Scientist: A phenylalanine near the target's C terminus lies among several hydrophobic side chains of our 88-residue minibinder. The target is a formate dehydrogenase accessory protein from Euryarchaeota.

Target sequence: MNSSGGSCRDLLPDGELPPLPDGFVVNARTILQSMDKVNDYSAIWRRTGGMHCSLIVDRNGVVVSGVEDMGRHTTVDKVVGMAVLKGASLPDCFLVSSGRLPVDMVAKAYRAGIPVMVSNNAAFAGGIEFARKVNMTLAGFARPPNMTIYTGAGRILFS

Starting binder: GSKLMSVRFYGPDGKSQIIVEVVEEEEKDEFYREVMERIEREGRRVEKIEDKGDVIIIYTRNKEGNLIVNVIIIFSAKNEPLKLEIAQ

How do they meet?

Colleague: That phenylalanine is F158, touched by binder residues M5, V7, F9, V20, I73 and L84. Alongside it, the binder's first strand forms backbone hydrogen bonds with target P145, M147 and I149. All structures and binding outcomes here are computed, not measured.

Scientist: Binder V7 rests against target M147, I149 and F158. What does V7Y do?

Colleague: The mutant is predicted to bind far worse, with no reliable placement on the target. Tyrosine is probably too bulky for this space.

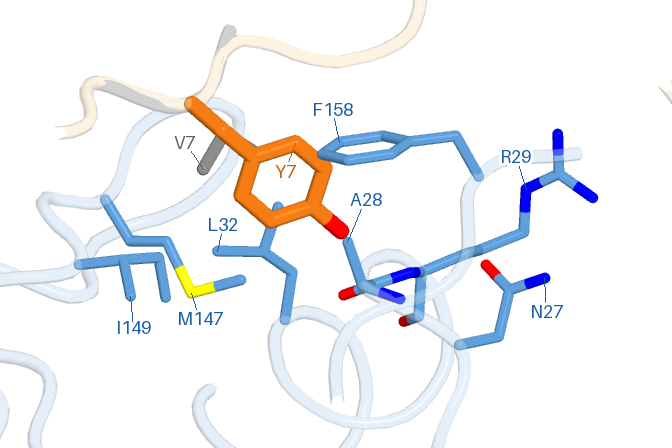
V7Y overlaid on the earlier pose near target M147, I149 and F158, with the old side chain gray, the new orange and target residues blue. Dashes in these pictures mark polar contacts in a single prediction; a bond that most other predictions lack is treated as absent in the text.

Scientist: What about E80N with L82R, both in a binder loop? E80 grazes target F158, and L82 hydrogen-bonds to it through the backbone.

Colleague: The pair ranks higher and becomes the baseline. N80 makes no lasting contact, R82's backbone bonds to target S159, and binder L84 takes over the bond to F158. Binder F9 gains target I156, while F75 loses S159. The loop may fit the target's tail better, though neither replacement can be credited alone.

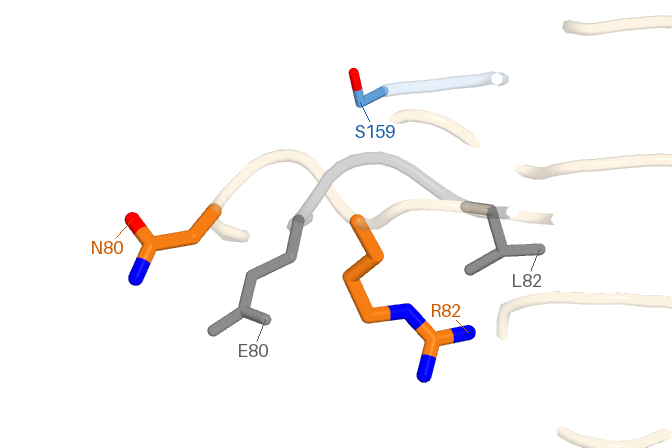
E80N and L82R near target S159, with the old binder overlaid on the new pose.

Scientist: Binder Y10 touches target T148 and Y150 and bonds to the I149 backbone. How does Y10P fare?

Colleague: It is a large predicted loss. The binder shifts, P10 keeps only Y150, and contacts with target I156, F158 and S159 thin out. Proline lacks an amide hydrogen, so it probably disrupts the strand pairing.

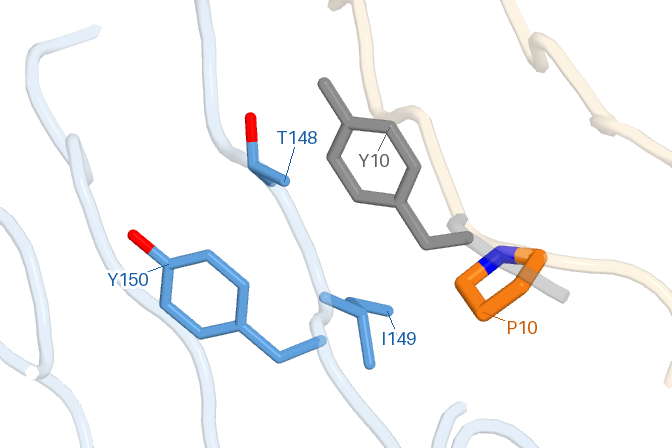
Y10P beside target T148, I149 and Y150.

Scientist: V22, on the binder's second strand, only brushes target F158. And V22L?

Colleague: It ranks far lower, and no convincing complex emerges. So light a contact doesn't explain that; perhaps leucine disturbs the binder's own packing.

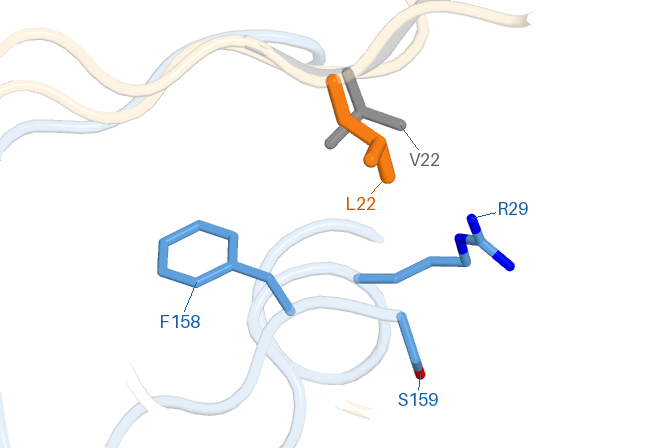
V22L near target R29, F158 and S159.

Scientist: Binder S6 makes backbone bonds with target P145 and M147. What happens with S6H?

Colleague: The modelled interaction gets weaker. Histidine keeps both bonds and reaches target N146, and the binder's loop gains contacts with L157 and F158. However, binder M5, F9 and Y10 lose F158, I156 and Y150, respectively. Accommodating the ring may unsettle the rest of the strand.

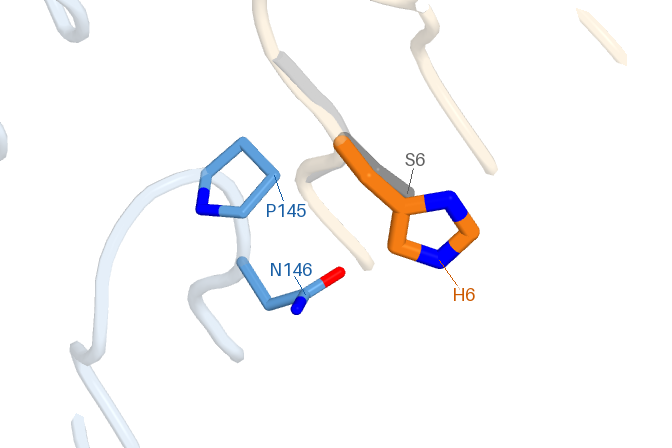
S6H beside target P145 and N146.

Scientist: Back at binder Y10, lying across target T148 and Y150, what about Y10I?

Colleague: That is a predicted gain, and it joins the baseline. Isoleucine keeps both contacts and the I149 backbone bond, although binder R82 loses its bond to S159. The contacts offer no clear reason, but a beta-branched side chain may steady the strand.

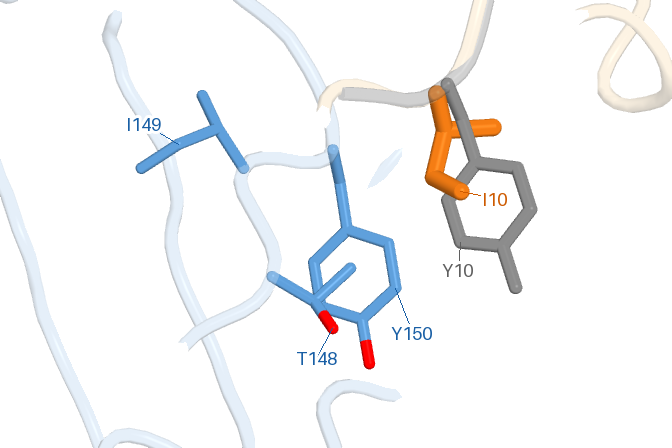
Y10I beside target T148, I149 and Y150.

Scientist: Suppose L4M comes with V22F. Binder L4 skims target P145, much as V22 skims F158.

Colleague: This mutant is predicted to bind much worse. M4 stays marginal, and F22 settles against F158 while binder V20 and I73 lose it. Binder F9 also loses I156. The new ring may displace its neighbours, though L4M could contribute.

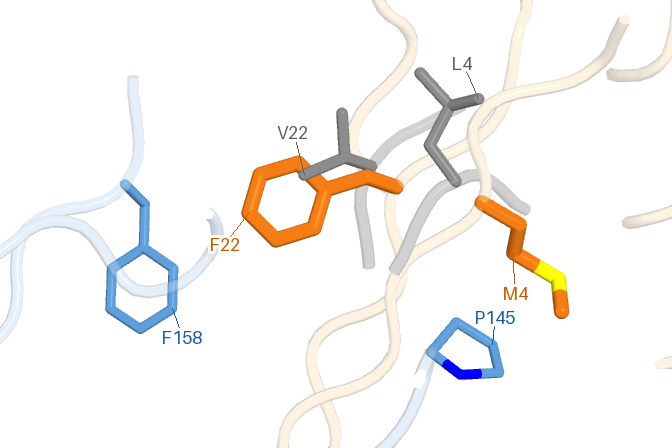
L4M and V22F with target P145 and F158.

Scientist: And V7L with F9Y? Binder V7 meets target M147, I149 and F158, while F9 meets I149, A153, I156 and F158.

Colleague: The modelled interaction gets much weaker. L7 trades I149 for A28, and Y9 loses I156 and F158. Binder K3 and S6 gain contacts around target N146, but M5 loses R29. A reshaped side chain and an added hydroxyl may together fit this hydrophobic patch poorly.

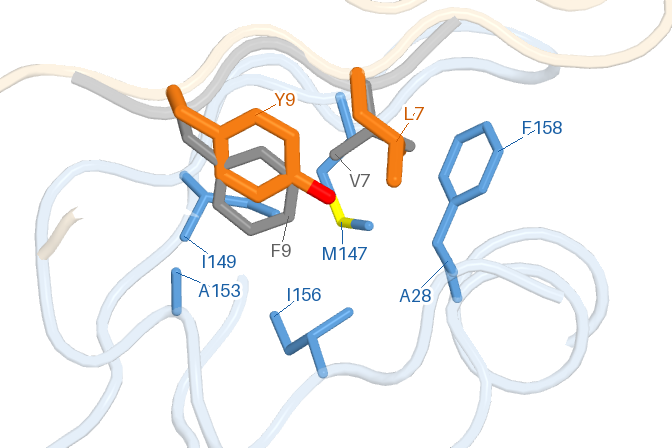
V7L and F9Y among target A28, M147, I149, A153, I156 and F158.

Scientist: Binder I10 touches target T148 and Y150, and I73, on the fifth strand, touches F158. How do I10V and I73H do together?

Colleague: They rank far below the baseline. V10 retains Y150 and the backbone bond but loses T148, and H73 has no stable target contact. Either loss of packing could be responsible.

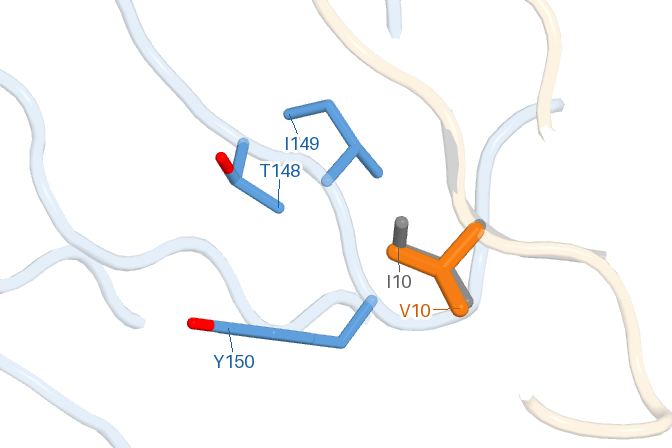
I10V beside target T148, I149 and Y150.

Scientist: What if V7L is paired with F9S? Both original binder residues lie against target I149 and F158.

Colleague: The predicted loss is large, with no dependable bound arrangement. Serine removes much of the hydrophobic surface at position 9, and leucine may fit badly at 7; their effects can't be separated.

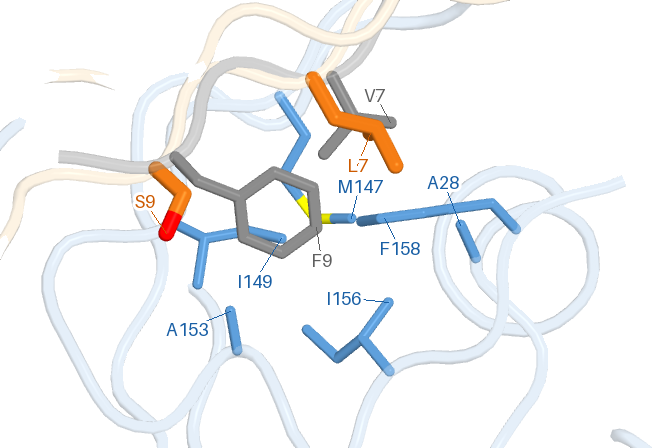
V7L and F9S near target M147, I149, A153 and F158.

Scientist: Binder M5 contacts target R29, L32 and F158. R8 touches T148 and makes backbone bonds with M147 and I149. What about M5S with R8K?

Colleague: The pair is predicted to bind far worse. S5 only grazes R29, L32 and P145, while K8 keeps the bonds but loses T148. Binder K3, L4 and V22 pick up contacts, apparently too little to offset the lost packing.

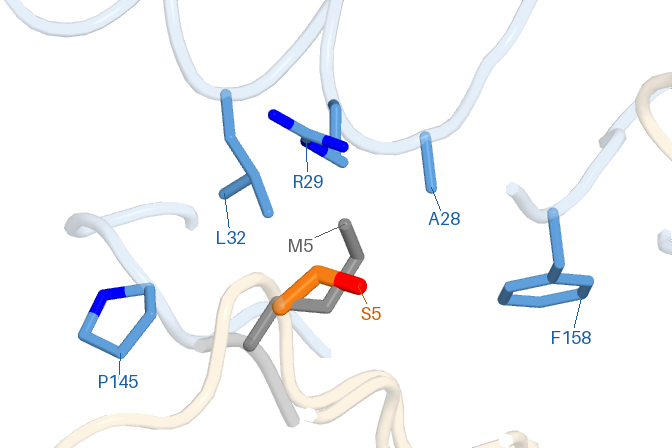
M5S near target A28, R29, L32, P145 and F158.

Scientist: How does V7M do, where the binder's valine sits among target M147, I149 and F158?

Colleague: It ranks far lower, and its placement is uncertain. Methionine is hydrophobic too, which suggests that valine's compact shape matters.

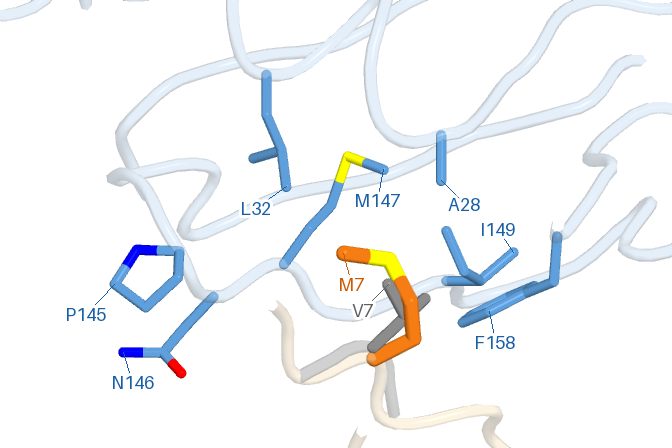
V7M near target L32, M147, I149 and F158.

Scientist: And V22R, at the binder valine that lightly touches target F158?

Colleague: The modelled interaction gets far weaker, with no trustworthy pose. Charge may hurt, but the leucine and phenylalanine mutants also rank far lower, so limited room is the simpler inference.

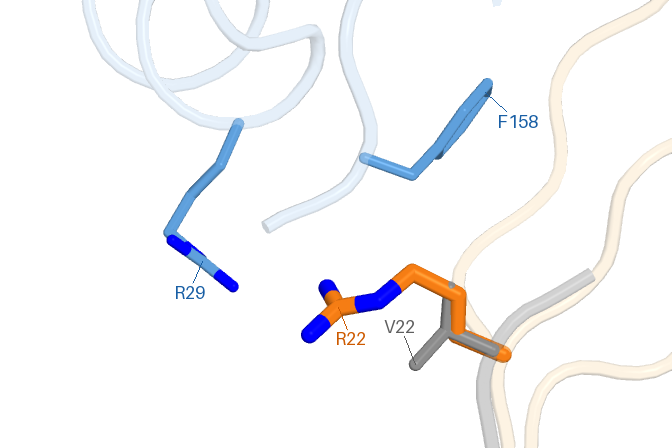
V22R overlaid on the earlier pose near target R29 and F158.

Scientist: Binder F9 covers target I149, A153, I156 and F158. What does F9I do?

Colleague: It is predicted to bind better and becomes the baseline. I9 keeps all but I156. Binder V22, F75 and P81 gain target S159, R29 and L157, respectively, while M5 loses R29 and F158. A smaller, still hydrophobic side chain may let the surrounding surfaces settle closer.

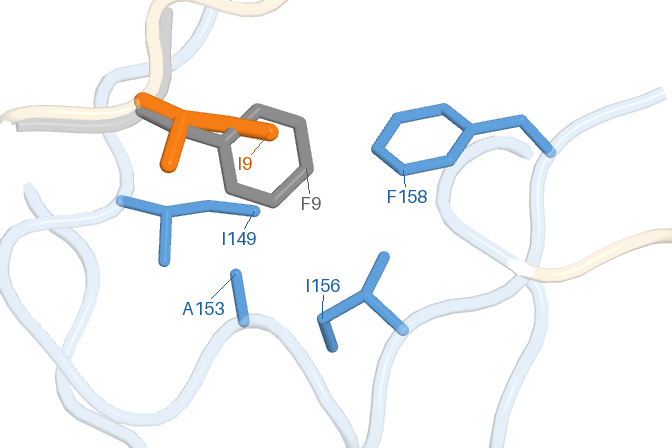
F9I among target I149, A153, I156 and F158.

Scientist: In the binder's loops, K3 brushes target N146, and N80 brushes F158 and S159. What about K3P with N80E, which restores the starting glutamate?

Colleague: Together they give a predicted gain, and both are kept. P3 only skims target P145, E80 stays peripheral, and binder M5 regains R29. These small contact changes don't clearly explain the result.

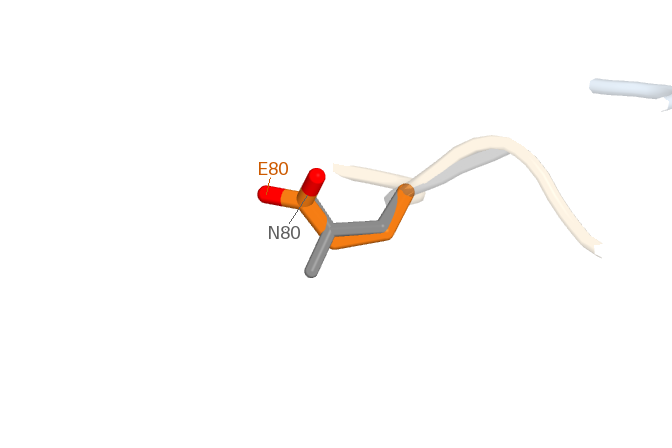
N80E, with no target residue close enough to be drawn.

Scientist: Which design ranks highest overall?

Colleague: This latest baseline, which carries K3P, F9I, Y10I and L82R and is predicted to bind far better than the start, with a confidently modelled interface.

Final binder: GSPLMSVRIIGPDGKSQIIVEVVEEEEKDEFYREVMERIEREGRRVEKIEDKGDVIIIYTRNKEGNLIVNVIIIFSAKNEPRKLEIAQ

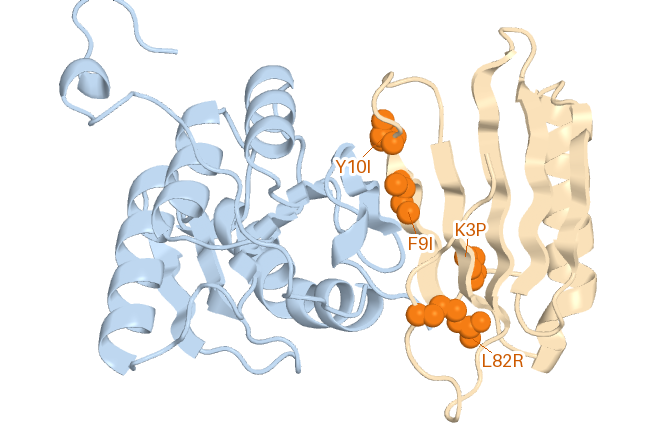
The final complex, with the target pale blue, the binder pale orange and side chains that differ from the start as orange spheres.

Scientist: So what does this target want from a binder?

Colleague: The predictions favor a strand that pairs with the target backbone from P145 to I149, plus closely fitted hydrophobic packing around I149 and F158. On the binder, that means valine at 7 and isoleucine at 9 and 10, all beta-branched, with serine preferred over histidine at 6. V20 and L84 help enclose target F158, while R82 bonds to its backbone.

They also favor keeping the long side chains of binder M5 and R8 and a hydrophobic I73, though that evidence comes from paired replacements. They disfavor proline at 10, anything larger than valine at 7 or 22, and probably polar groups at 9.